# Side-chain swaps in a nanobody against a DUF4325 domain

The target is a bacterial DUF4325 domain-containing protein, or possibly a single domain of it. The site considered here combines helical and loop residues.

Target sequence: MEKIEISVLKHFSPTPGPRYIHEGKFSGELFRQTVLYPKVSEAIEKNIPFEVNLDKTAGYGTSFLEESFGGLIRIHKLSYDKILSLMTLISKEEDYLIDDVNEYLNDANEESKK

Starting nanobody sequence: AVQLQASGGGFVQPGGSLRLSCAASGFTSRIGGMGWFRQAPGKEREFVSAILLKLDITYYADSVKGRFTISRDNSKNTVYLQMNSLRAEDTATYYCAAWKYGINFYEEVFDYWGQGTQVTVSS

Predicted complex (target, then binder):
Amino acid sequence: MEKIEISVLKHFSPTPGPRYIHEGKFSGELFRQTVLYPKVSEAIEKNIPFEVNLDKTAGYGTSFLEESFGGLIRIHKLSYDKILSLMTLISKEEDYLIDDVNEYLNDANEESKK
Amino acid sequence: AVQLQASGGGFVQPGGSLRLSCAASGFTSRIGGMGWFRQAPGKEREFVSAILLKLDITYYADSVKGRFTISRDNSKNTVYLQMNSLRAEDTATYYCAAWKYGINFYEEVFDYWGQGTQVTVSS
């Protein structure tokens, strides 16, 4: 079955960093713009599943993950329902990150309704 | 499909300069970046430089920092590599490459490759 694979380690960095590009290397903004958004947009366009693997990095701050995933809705205006229907998150080392990311997506979706 | 056409190679003395060009054609709307690799005889292909087309962020291998400059034209379909202060060690076939996603410049990340252009630096 065709799917789009996204790996922070493989496609971006072993050391995810701050929220914005101007704050330092490997920011959530940079990850979203260069990896996450282009691949998620392709998956939505093709209506195929996509997988985001968070494992094997030095870890994540809240600001990195919120900017990366929340920005899909806030900045790029992607459909929350389409993201949820197509996305699988992999975070075996830090499984609580799955709930965190889902919360960031939900928060961004609720904010977009104003 | 994307097609990449590299040009501008040649023979130059140490300390000289060359400017390589790479023109992209075909379905280019999803190209995230373009860049250059090189391969000397008997060696593995190595990263030289890259540019993110939407953000204009540039990257360089340590061996070429301060000597090489990557840039692009206003249409974003052509990138250039200005090579200054050339050394014998820069002798290689230079390959233009393009990719859709990421900033991790391992060879396997690049989706499209052009034909090489030869750069020879010798006395």

Numbering runs sequentially along each chain, without an antibody scheme. Every structure and outcome reflects a computed view of the interface, and none is a laboratory measurement.

Initially, binder Arg30 in CDR1 forms salt bridges with target Glu42 and Glu45. In CDR3, Tyr101 rests against target Pro38 and Lys39 and hydrogen-bonds to Glu42, while binder Gly102, Ile103 and Asn104 bond to the backbones of target Thr34, His11 and Lys10, respectively. Each step makes one swap in the incumbent, the best binder so far.

## Val109 to Asn

Swapping Val109 to Asn yields a stronger predicted binder, which becomes the incumbent. Neither residue holds a steady target contact from this CDR3 position at this stage, so the contacts leave the gain unexplained.

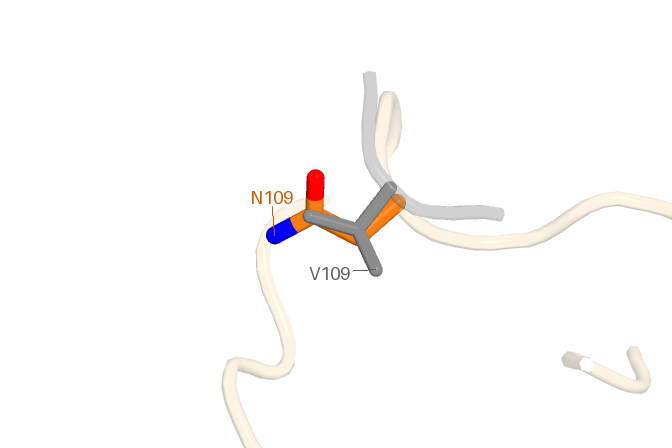
Val109 to Asn, with the old side chain gray and the new one orange; target residues, blue in close-ups, are too distant to appear. Dashes in these pictures mark polar contacts in a single prediction; a bond that most other predictions lack is treated as absent in the text.

## Thr28 to Val

With Thr28 changed to Val, modelled binding holds about steady. Replacing a hydroxyl with a methyl group plausibly matters little because neither CDR1 residue engages the target. Thr28 stays.

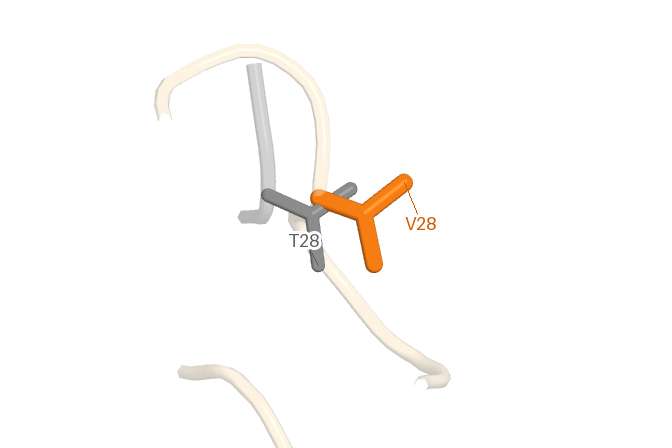
Thr28 to Val, with no target residue near enough to draw.

## Leu55 to Lys

The Leu55 to Lys variant behaves as a severely compromised binder in the prediction and is set aside. Leucine in CDR2 lies against target Ile21, whereas the lysine variant cannot be placed with confidence. A charge probably suits this hydrophobic contact poorly.

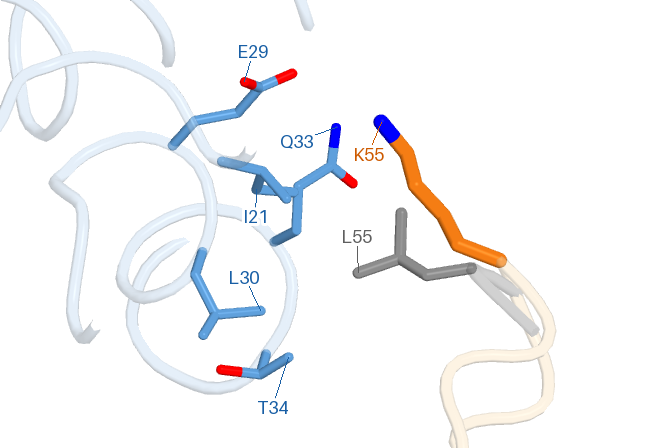
Leu55 to Lys, overlaid on the earlier pose near target Ile21, Leu30 and Gln33.

## Trp99 to Ile

For Trp99 to Ile, the predicted outcome is a gain of affinity, and the swap is kept. Neither CDR3 residue touches the target consistently. However, binder Ile103 recovers its starting backbone bond to target His11 and binder Asn104 settles against that histidine, while binder Leu52 loses contact with target Thr34. The smaller side chain may act indirectly, letting the loop seat better.

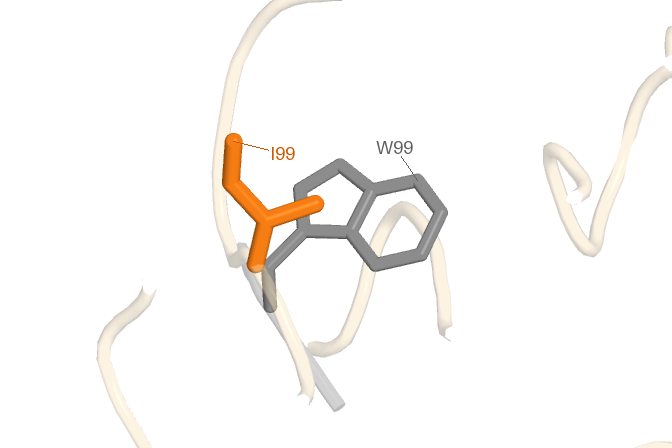
Trp99 to Ile, with no target residue within drawing range.

## Arg30 to Ser

With Arg30 changed to Ser, computed affinity improves, and serine is carried forward. The incumbent's salt bridge from Arg30 to target Glu45 disappears with no replacement, and binder Ile103 no longer leans on target Thr34. These losses do not explain the gain, although an exposed salt bridge may scarcely repay the cost of desolvating and ordering an arginine.

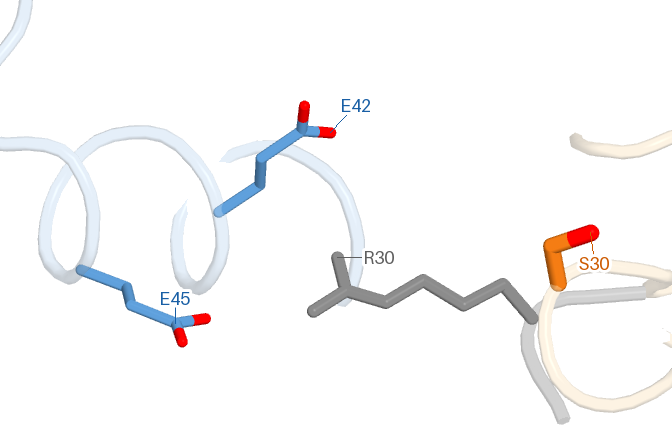
Arg30 to Ser beside target Glu42 and Glu45.

## Tyr59 to Gln

Swapping Tyr59 to Gln yields a far weaker predicted binder, so tyrosine stays. This CDR2 residue only grazes target Leu30, yet the variant has no reliable placement. So slight a contact hardly accounts for the loss; the ring may instead support the loop's shape.

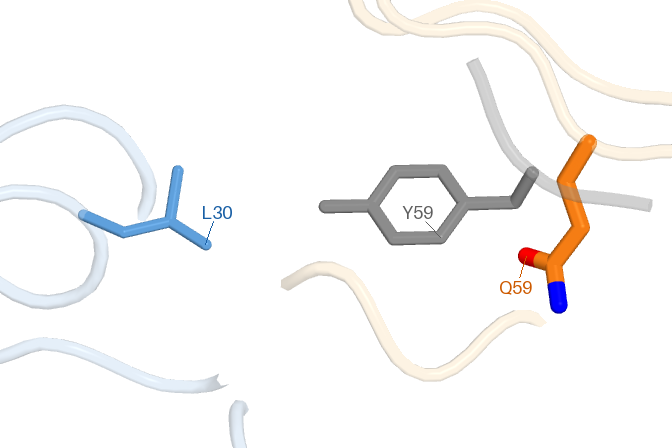
Tyr59 to Gln beside target Leu30.

## Thr28 to Val, with Ile99 and Ser30 present

When Thr28 is changed to Val in the current incumbent, predicted binding is essentially unchanged. Both residues still lack a lasting target contact, and threonine is retained.

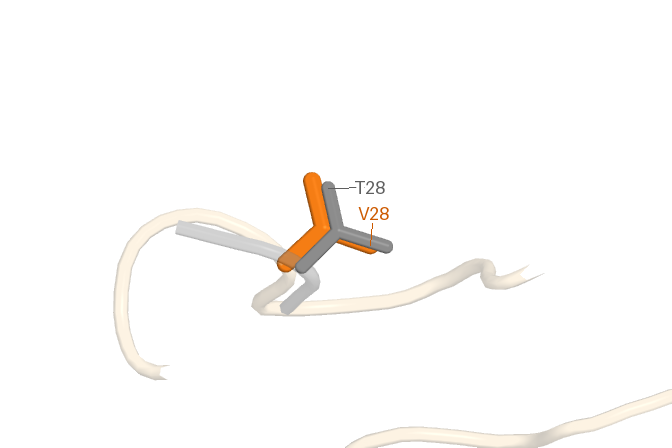
Thr28 to Val, with no target residue close enough to show.

## Asp56 to Gly

The Asp56 to Gly variant is modelled as roughly equivalent to the incumbent and is not adopted. Neither residue makes a persistent target contact, suggesting that this CDR2 carboxylate contributes little.

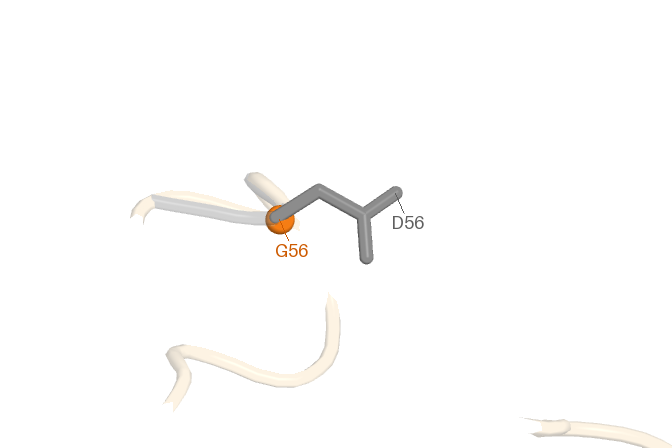
Asp56 to Gly, with the target beyond drawing range.

## Ile57 to Leu

For Ile57 to Leu, the predicted outcome is a loss of affinity, and isoleucine remains. In CDR2 it fits against target Ile21, whereas leucine merely brushes Ile21 and Leu30, although binder Ile103 regains contact with target Thr34. Since the side chains are isomers, the position of the branch probably governs the fit.

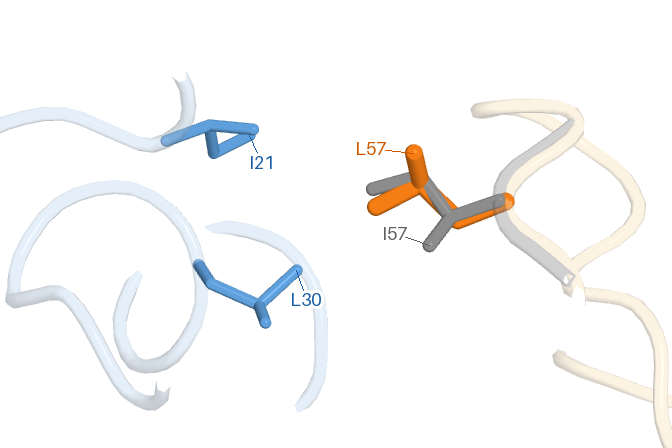
Ile57 to Leu beside target Ile21 and Leu30.

## Gly102 to Asp

With Gly102 changed to Asp, expected affinity falls sharply, and the incumbent stands. Glycine in CDR3 forms a main-chain hydrogen bond with target Thr34, while the variant has no dependable pose. Such a close approach to a helix may leave no room for a side chain, particularly a charged one.

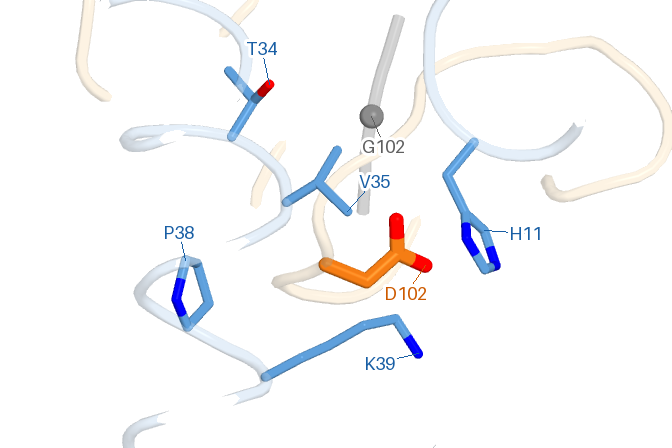
Gly102 to Asp, overlaid on the earlier pose near target Thr34, Val35 and Pro38.

## Leu55 to Ile

Swapping Leu55 to Ile yields a weaker predicted binder, which is discarded. Leucine by now rests on target Gln33, but isoleucine only skims Leu30 and Gln33. Branching nearer the backbone seems to loosen the fit, and renewed contact between binder Ile103 and target Thr34 does not compensate.

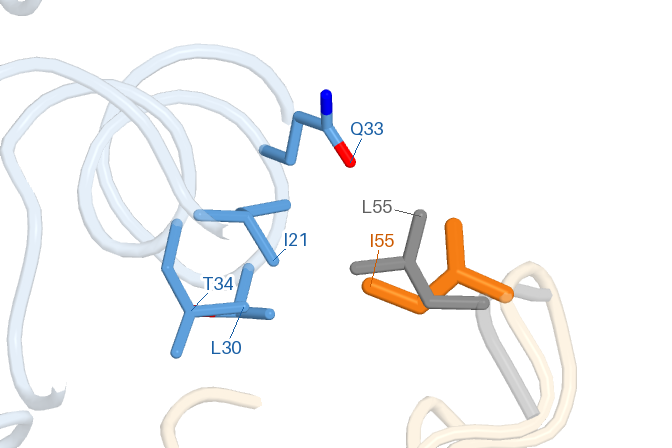
Leu55 to Ile among target Ile21, Leu30, Gln33 and Thr34.

## Leu55 to Trp

With Leu55 changed to Trp, modelled binding deteriorates greatly, so leucine stays. Where leucine meets target Gln33, the indole spreads across Ile21, Leu30, Gln33 and Thr34. Binder Leu52 and Ile57 also gain contact with target Leu30, and Ile57 with target Lys25. However, binder Tyr101 loses its hydrogen bond to target Glu42, suggesting that bulk in CDR2 adds packing at the expense of CDR3's position.

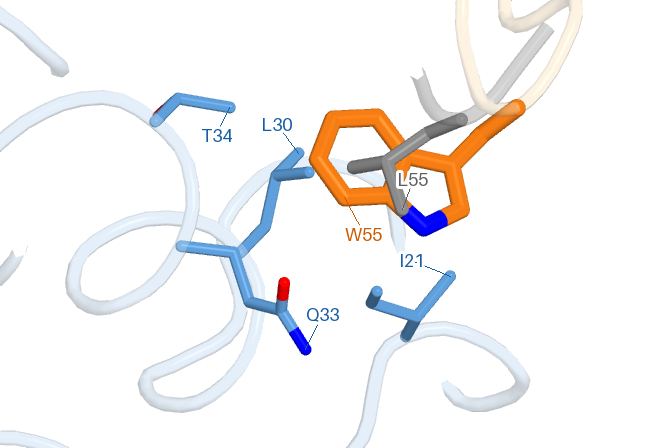
Leu55 to Trp among target Ile21, Leu30, Gln33 and Thr34.

## Tyr101 to Phe

The Tyr101 to Phe variant is predicted to be a much poorer binder and is dropped. The ring still lies against target Pro38 and Lys39, but cannot hydrogen-bond to Glu42. Added contacts from binder Ile103 to target Leu30 and Thr34 do not offset this. Because only the hydroxyl is removed, its bond to the carboxylate is probably a major contributor.

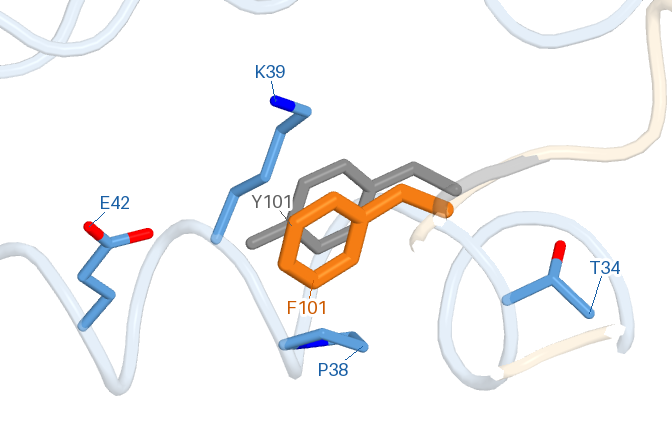
Tyr101 to Phe beside target Pro38, Lys39 and Glu42.

## Leu52 to Trp

For Leu52 to Trp, the computed outcome is lower affinity, and Leu52 is retained. This CDR2 leucine lightly touches target Leu30 and Thr34, whereas tryptophan meets the target's own Asn102 and Glu103 in a different pose. The large ring may be hard to accommodate in the original arrangement.

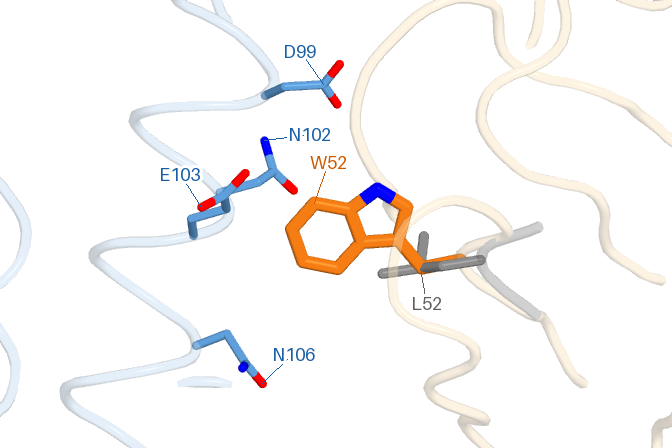
Leu52 to Trp, with the old binder overlaid on the new pose near target Asp99, Asn102, Glu103 and Asn106.

## Tyr106 to Asp

With Tyr106 changed to Asp, predicted affinity rises, and the variant becomes the incumbent. Neither CDR3 residue has a stable target contact, so direct interactions offer no explanation. Altered loop conformation or longer-range attraction to the site's lysines is possible.

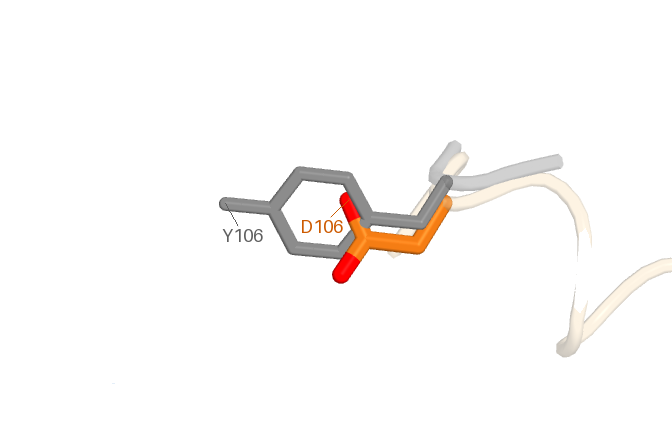
Tyr106 to Asp, with no target residue near enough to appear.

## Tyr101 to Trp

Swapping Tyr101 to Trp yields a far weaker modelled binder, and tyrosine stays. The indole keeps contact with target Lys39 and reaches Ile6, His11 and Val35, but gives up Pro38 and the Glu42 hydrogen bond. Binder Gly102 also loses its bond to target Thr34, and binder Leu55 leaves target Gln33. The larger ring appears to unsettle the surrounding interface.

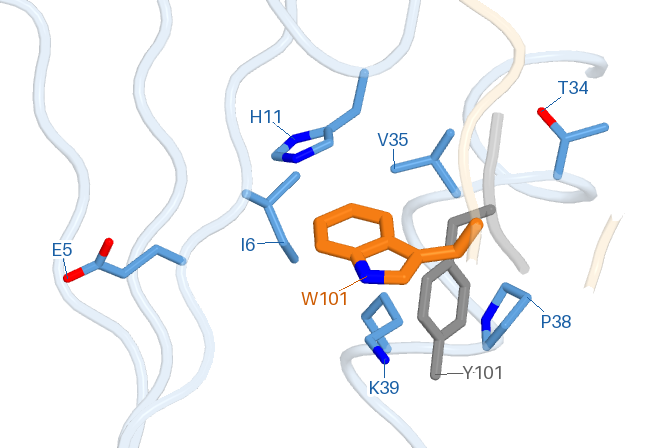
Tyr101 to Trp among target Ile6, His11, Val35, Pro38 and Lys39.

## The combined swaps: Ser30, Ile99, Asp106 and Asn109

The best design overall carries Val109 to Asn, Trp99 to Ile, Arg30 to Ser and Tyr106 to Asp. It is predicted to bind far better than the start, with a confidently modelled interface.

Final sequence: AVQLQASGGGFVQPGGSLRLSCAASGFTSSIGGMGWFRQAPGKEREFVSAILLKLDITYYADSVKGRFTISRDNSKNTVYLQMNSLRAEDTATYYCAAIKYGINFDEENFDYWGQGTQVTVSS

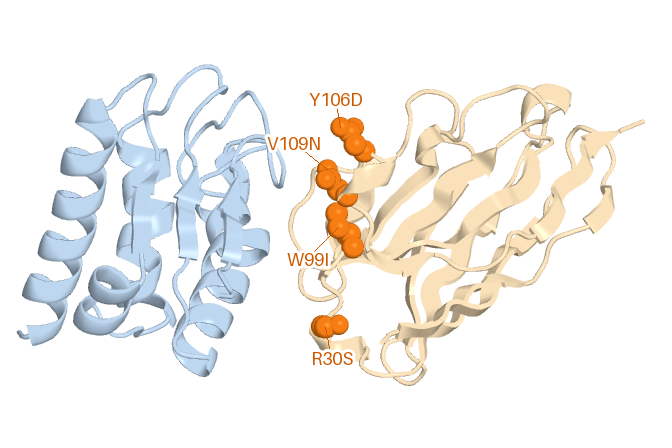
The final complex, with the target pale blue, the binder pale orange and side chains that differ from the start as orange spheres.

## What the predictions favor

The modelled interface rests mainly on CDR3. The predictions favor tyrosine at binder position 101, with its ring on target Pro38 and Lys39 and its hydroxyl bonded to Glu42, and glycine at 102, against the backbone of target Thr34. Binder Ile103 supplies a hydrophobic side chain for target Phe12 and Phe26, while binder Asn104 bonds to the target backbone from Leu9 to His11; neither position is varied here. In the final complex, binder Asn109 also bonds to the backbone of target Lys10, which may explain the preference for a polar residue there.

In CDR2, the predictions favor closely fitted aliphatic residues, Leu55 and Ile57, together with Leu52 and the aromatic Tyr59. The smaller Ser30, Ile99 and Asp106 are preferred despite lacking steady target contacts. The changes to avoid are tryptophan at 52, 55 or 101, lysine at 55, aspartate at 102, altered branching at 55 or 57, glutamine at 59, and removal of the Tyr101 hydroxyl. Extra packing brings no predicted benefit where the hydrogen bond to target Glu42 is lost.